Shaping an antibody against a bacterial DUF302 domain

The surface this antibody Fv covers on its target, a bacterial DUF302 domain-containing protein, includes the end of a helix and the loop after it, a second loop bearing a tyrosine and a lysine, and the start of another helix. The structures are computed, and every outcome is a prediction about binding, with no measurement behind it.

Target sequence: MKQTLLQQKYPVFHLEIAKEETSCATVDDIIARLQARIDAEPNVAEIAVFDHYAHTSSFGGDIHPEILAAKNLVFCFGYKLPDPVMLSVRPRSIGVADLGTRFVISFLEAPMEIATTAMEGWCKEIADKVVAA

Starting design: VH: EVQLVESGGGLVQPGGSLRLSCATSGYDINKYFIHWMRQAPGKGLEWVAGIAVKTDITSHNQRFMDRFTISVDKSTSTAYMQMNSLRAEDTAVYYCARQAKAGGGSGGGTIDVWGQGTLVTVSS VL: DIQMTQSPSSLSASVGDRVTITCRASQDIDDALNWYQQKPGKAPKLLIYYADDLQSGVPSRFSGSGSGTDYTLTISSLQPEDFATYYCQQNIIALTTFGQGTKVEIK

Binder residues are marked HC for the heavy chain or LC for the light chain, and residues without a prefix belong to the target. Numbering is sequential along each chain. At the start, HC covers much of the stretch from A36 to V44 and reaches Y79, while LC meets E41, N43, K80, R90 and M112 to I114. Each trial is made on the best design so far and compared with it.

What does HC T55V do in CDR-H2? It is expected to help. The threonine has no steady contact with the target, whereas valine packs against A36, D39 and A40. Exchanging a hydroxyl for a methyl barely alters the size, and probably suits the nonpolar face these alanines give the helix. The replacement is carried forward.

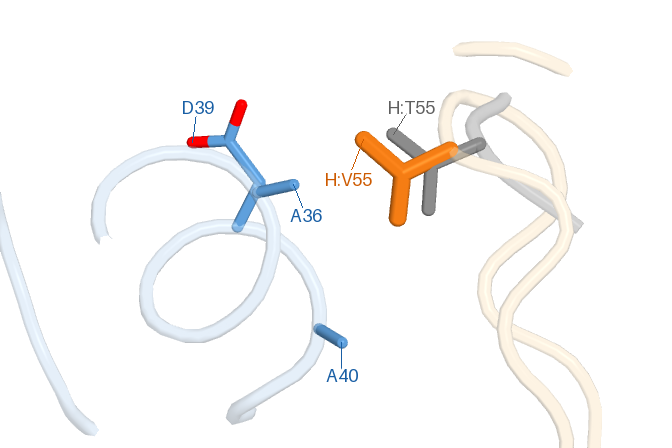
HC T55V beside A36, D39 and A40, with the old side chain in gray, the new one in orange and target residues in blue. Each close-up shows one of several predicted models, with close polar atoms joined by dashes; the discussion ignores those that don't recur across predictions.

How does LC D52W fare in CDR-L2? The prediction is about the same, and it is not kept. The aspartate's salt bridge with K80 gives way to a ring that only grazes the lysine, while HC A102 loses its contacts with Y79 and LC Y50 its backbone hydrogen bond to K80. This bridge seems dispensable, perhaps because LC D31 also pairs with K80.

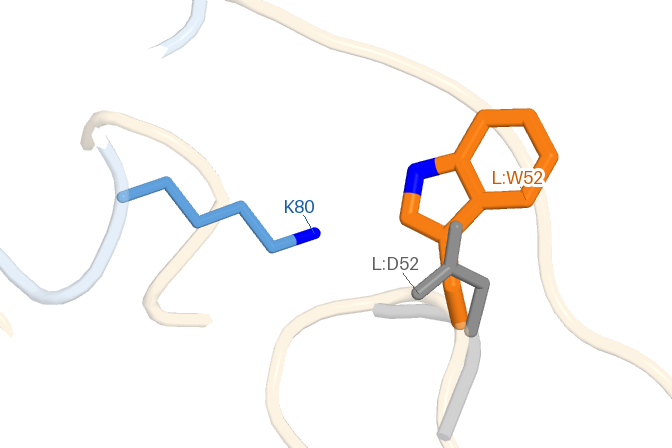
LC D52W and the target's K80.

What follows from HC A102I in CDR-H3? The design ranks higher and becomes the best so far. Isoleucine preserves the backbone-to-backbone hydrogen bond with P42 and the packing on N43 and Y79, and adds packing on P42, though a backbone hydrogen bond to Y79 goes. The larger side chain probably fills space between the two target loops. Nearby, LC Y49 settles against Y79, LC Y50 against N43, and LC D53 takes over from LC D31 in pairing with K80.

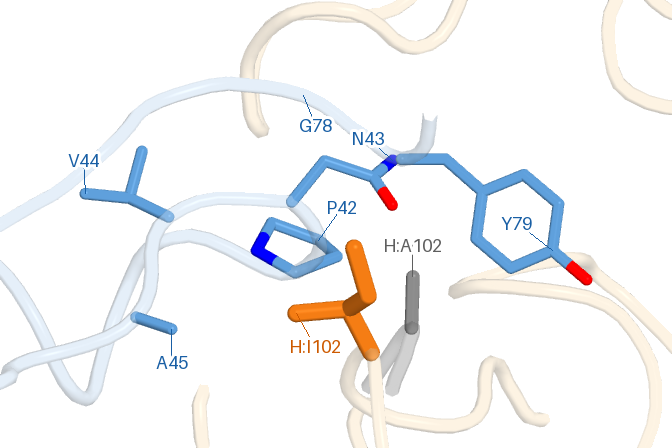
HC A102I among P42, N43, V44, A45, G78 and Y79.

What is the effect of LC D30T/I93P? The pair is expected to give a much weaker binder and is dropped. Threonine still rests on M112 but loses the salt bridge with R90. In CDR-L3, proline only brushes E41 and I114, where isoleucine packed on I114, and LC Q27 loses its hydrogen bond to the I114 backbone. Proline may also constrain the loop, but the blame cannot be divided between the replacements.

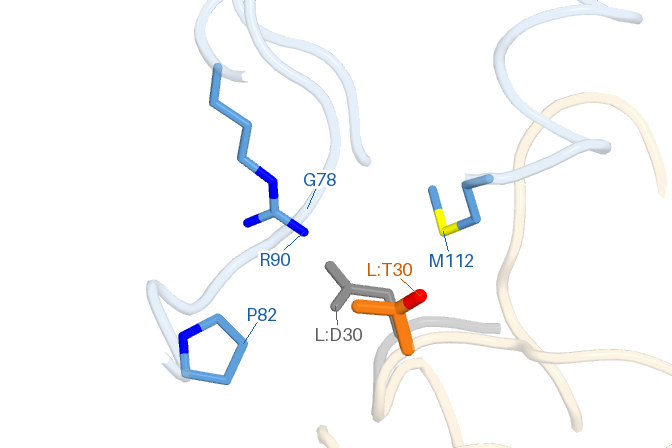
LC D30T with G78, P82, R90 and M112.

And HC F33W with LC N91Y? The predicted effect is strongly negative. In CDR-H1, phenylalanine lies across A40, E41 and P42, whereas tryptophan packs on A40 alone and hydrogen-bonds to its backbone. In CDR-L3, the backbone hydrogen bond to N43 disappears and tyrosine scarcely reaches P42 or N43. HC K101 also comes off P42. Either larger ring may disturb the fit around this loop, and neither is kept.

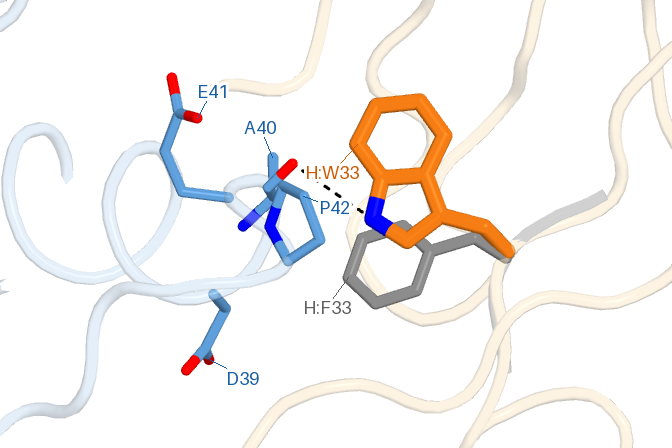
HC F33W next to D39, A40, E41 and P42.

How does the calculation treat HC G108W in CDR-H3? It is disfavored, so glycine stays. Glycine makes only glancing contact with N43 and Y79. Tryptophan packs on Y79, but LC Y49 loses its place there and K80 switches from LC D53 to LC D31. The large ring may simply displace existing contacts without improving on them.

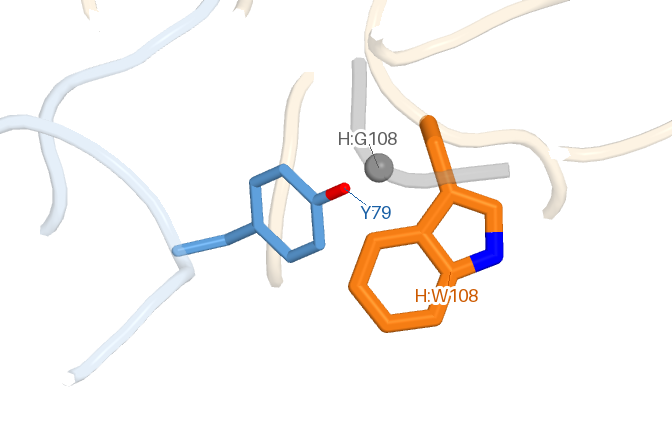
HC G108W and the target's Y79.

What happens with HC F33Y/K54S? The ranking hardly moves, and the pair is set aside. Tyrosine retains the packing on A40, E41 and P42 and adds a hydrogen bond to the D39 backbone. Serine gives up the lysine's salt bridge with D39, and HC V55 loses touch with that residue too. A gain may offset a loss, or both replacements may matter little.

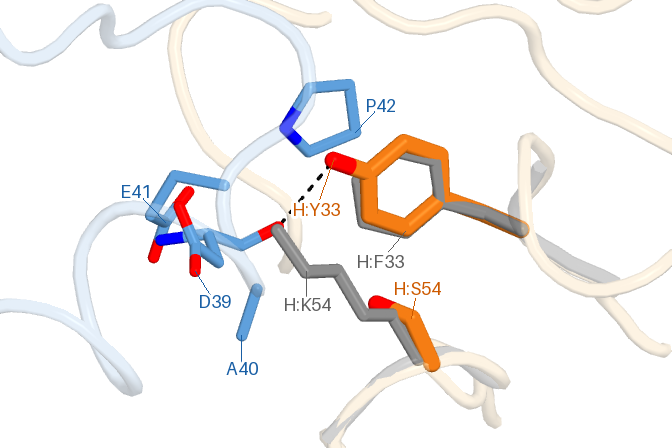
HC F33Y/K54S alongside D39, A40, E41 and P42.

What comes of LC Q27T/D53I? Predicted binding is essentially unchanged, and neither is retained. Threonine packs on I114 in place of glutamine's hydrogen bond to its backbone. Isoleucine trades the K80 salt bridge for packing on Y79, which LC Y49 leaves. LC D31 pairs with K80 again, suggesting that neighboring aspartates can stand in for one another.

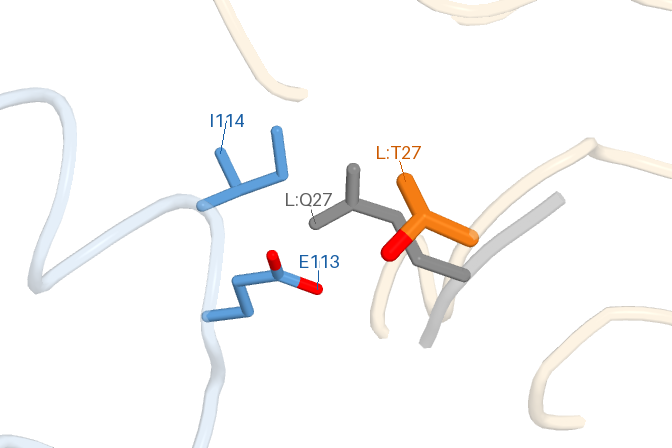
LC Q27T near E113 and I114.

What about HC V55L? This replacement is expected to hurt, so valine remains. Leucine packs on D39 and A40 but misses A36, and the adjacent HC K54 loses its salt bridge with D39. Taken with the threonine result, this suggests that the site suits a side chain that is compact as well as nonpolar.

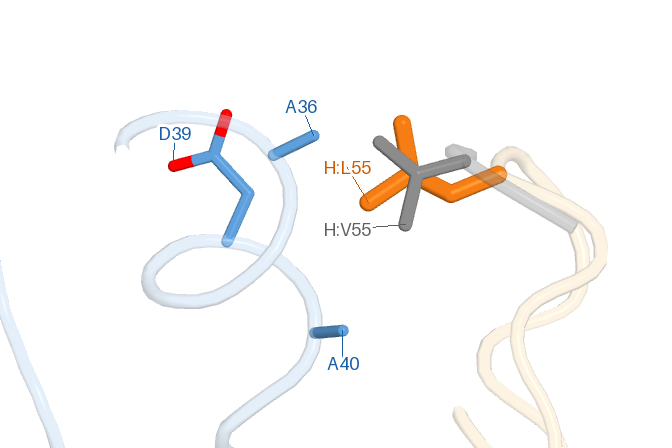
HC V55L with A36, D39 and A40.

Where does LC D30G/A94S rank? It comes out about level and is not adopted. Glycine loses the R90 salt bridge and most of the contact with M112. Serine keeps the backbone hydrogen bond to E41 and adds another through its hydroxyl, while HC I102 gains packing on G78 and LC I93 on F77. The R90 bridge can evidently go without a predicted penalty, at least in this combination.

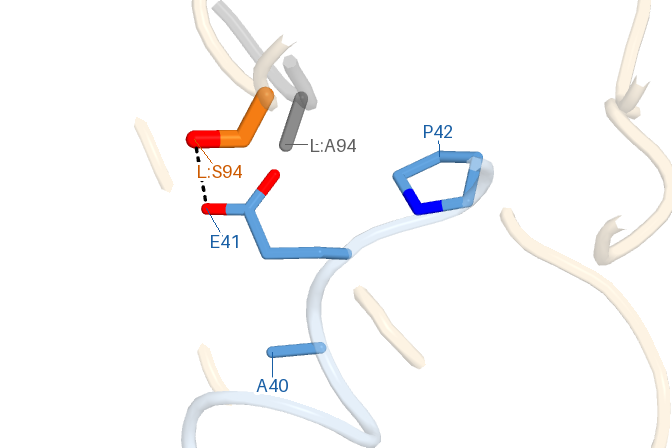
LC A94S beside A40, E41 and P42.

How does LC Y50R perform in CDR-L2? It is expected to be a weaker binder and is discarded. Tyrosine hydrogen-bonds to N43, packs on N43 and Y79, and bonds through its backbone to K80. Arginine retains only the Y79 packing. LC D31 gains contacts with Y79 and K80 as LC Y49 and LC D53 lose theirs. A flexible, charged chain seems a poor substitute for a flat ring here.

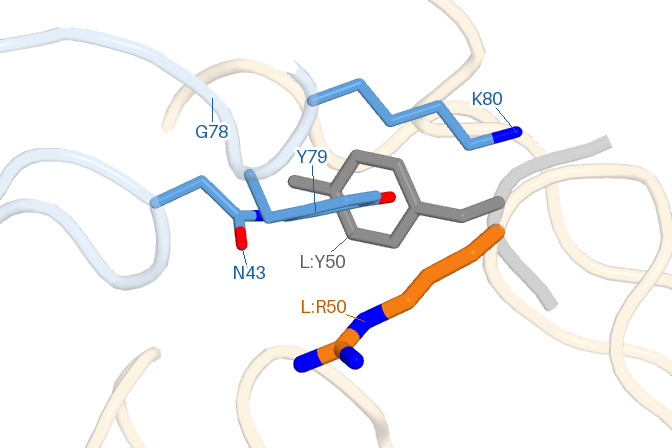
LC Y50R among N43, G78, Y79 and K80.

What does HC G108A change? The calculation shows no clear difference, and glycine is retained. Alanine packs on Y79, and LC Y49 again loses that contact. Unlike tryptophan, a methyl group appears to be tolerated, but exchanging one partner of Y79 for another brings no evident benefit.

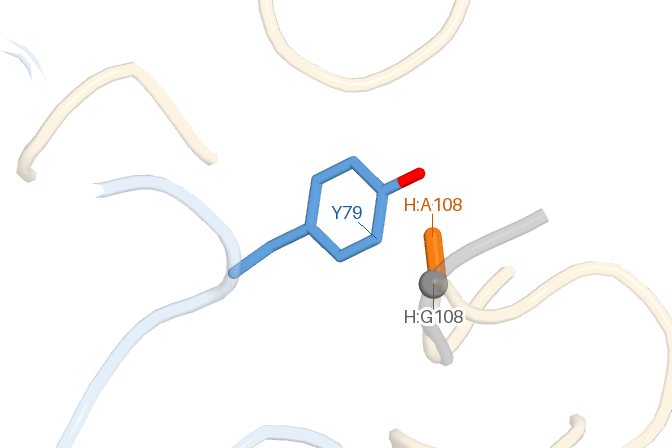
HC G108A and the target's Y79.

What is predicted for HC A52I in CDR-H2? It ranks far lower and is dropped. Both side chains pack on A40, but with isoleucine present HC V55 loses its packing on D39 and A40, and LC Y50 its packing on N43. Alanine probably fills the available room already, so extra bulk holds its neighbors away from the target.

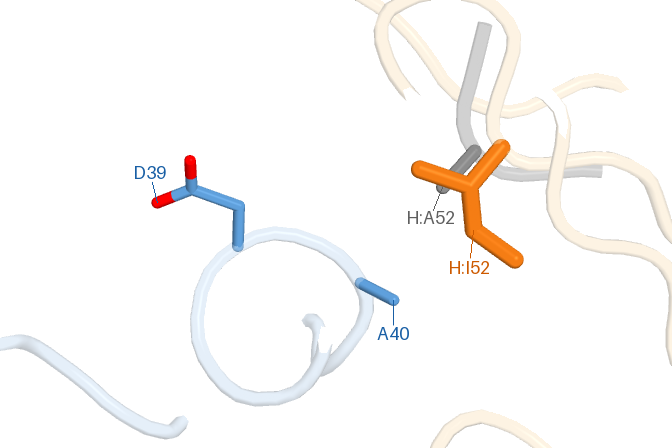
HC A52I next to D39 and A40.

How does LC Y50P turn out? The predicted effect is negative, so tyrosine stays. Like arginine, proline packs on Y79 but loses the N43 contacts and the backbone hydrogen bond to K80, and K80 passes from LC D53 to LC D31. Two very different side chains sharing these losses suggests that touching Y79 is not enough at this position.

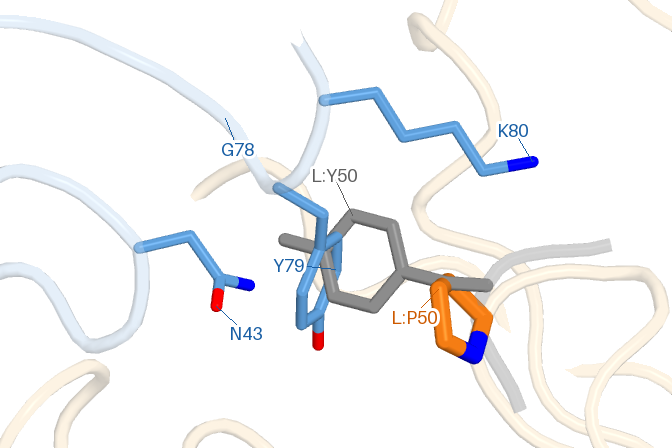
LC Y50P with N43, G78, Y79 and K80.

What results from HC I102G with LC A94S? The combination is expected to hurt and is not kept. Glycine preserves the backbone hydrogen bond with P42 but loses all packing on P42, N43 and Y79, while serine again adds a hydrogen bond to E41. LC Y49, LC D53 and LC I92 also lose contacts. The missing isoleucine is the likelier cause, given its advantage over alanine, although serine is never tested alone.

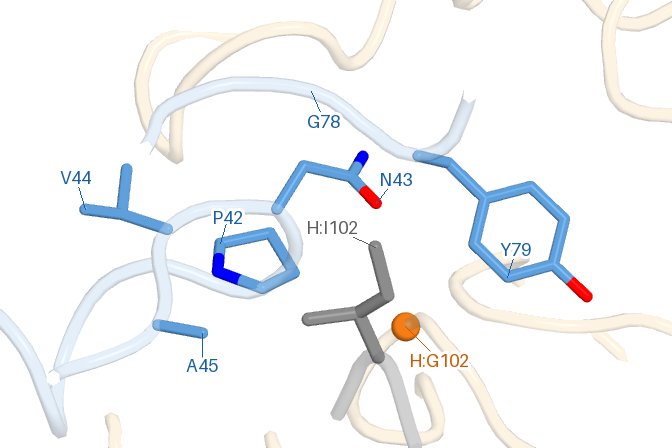
HC I102G among P42, N43, V44, A45, G78 and Y79.

What is the outcome of LC D31F/Y50W? The calculation favors it, and both replacements are carried forward. In CDR-L1, phenylalanine packs on K80 and P82, where aspartate only skimmed K80. Tryptophan gives up the hydrogen bond to N43 but keeps the packing on N43 and Y79 and the backbone bond to K80, and extends onto G78. Broad rings plausibly suit the proline and the lysine's hydrocarbon stem, while LC D52 and LC D53 still meet its charge. The credit belongs to the pair.

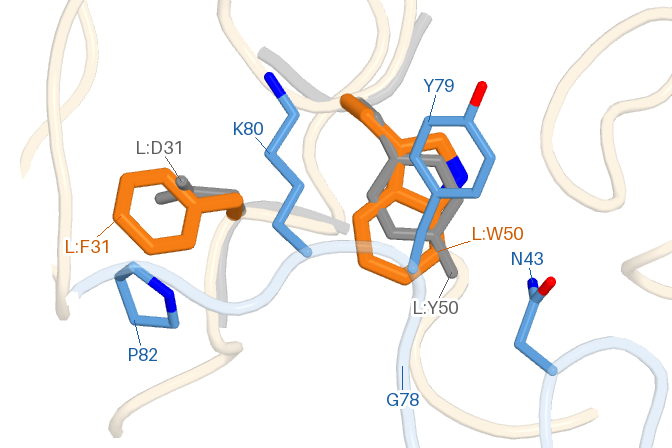
LC D31F/Y50W beside N43, G78, Y79, K80 and P82.

What does LC I93K do in CDR-L3? The design ranks lower, so isoleucine stays. Lysine abandons the packing on I114 and makes only faint contact with it, E41 and P42, forming no salt bridge. Hydrogen bonds from LC Q27 to the I114 backbone and from the HC G109 backbone to N43 also vanish. As the earlier pair containing proline hints, this position seems to need nonpolar packing against I114.

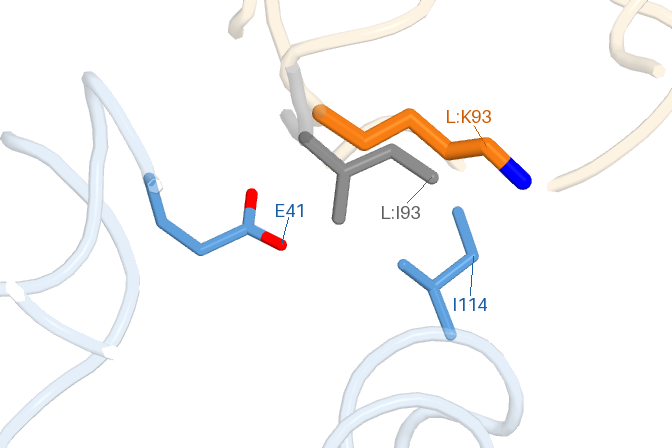
LC I93K near E41 and I114.

The best design overall carries HC T55V/A102I and LC D31F/Y50W. It is expected to be a much stronger binder than the starting design, and its interface is predicted with confidence.

Final design: VH: EVQLVESGGGLVQPGGSLRLSCATSGYDINKYFIHWMRQAPGKGLEWVAGIAVKVDITSHNQRFMDRFTISVDKSTSTAYMQMNSLRAEDTAVYYCARQAKIGGGSGGGTIDVWGQGTLVTVSS VL: DIQMTQSPSSLSASVGDRVTITCRASQDIDFALNWYQQKPGKAPKLLIYWADDLQSGVPSRFSGSGSGTDYTLTISSLQPEDFATYYCQQNIIALTTFGQGTKVEIK

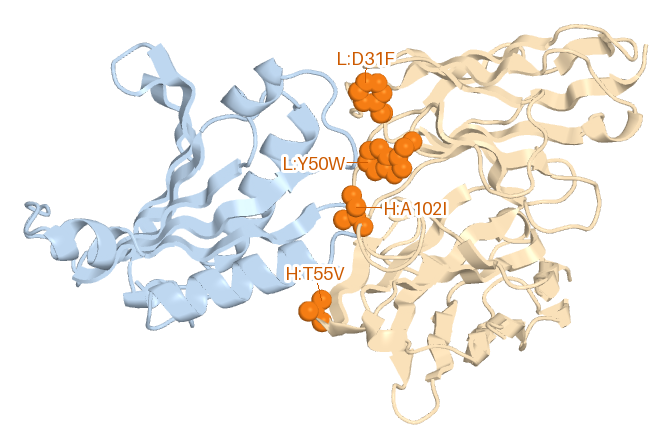
The whole final complex, with the target in pale blue, the binder in pale orange and the side chains that differ from the start as orange spheres.

Against this target, the predictions favor nonpolar side chains sized to their sites. The helix around A36 and A40 suits alanine at HC 52 and valine at HC 55, with HC I57 alongside. The loop from E41 to N43 is held by the ring of HC F33, by hydrogen bonds from HC K101 to the target backbone, and by the backbones of HC I102, HC G109, LC N91 and LC A94. Isoleucine at HC 102 spans P42, N43 and Y79, and the aromatic pair LC F31 and LC W50 covers the loop from G78 to P82. I114 is best met by nonpolar packing from LC I93.

The salt bridges to D39, K80 and R90 look more negotiable, since each can be lost in some variant with little predicted change. The calculation disfavors added bulk at HC 52 and HC 55, a large ring at HC 108, enlarging HC 33 and LC 91 together, arginine or proline at LC 50, and lysine at LC 93. A new contact seems to count for most when it fills open space and leaves the surrounding fit intact.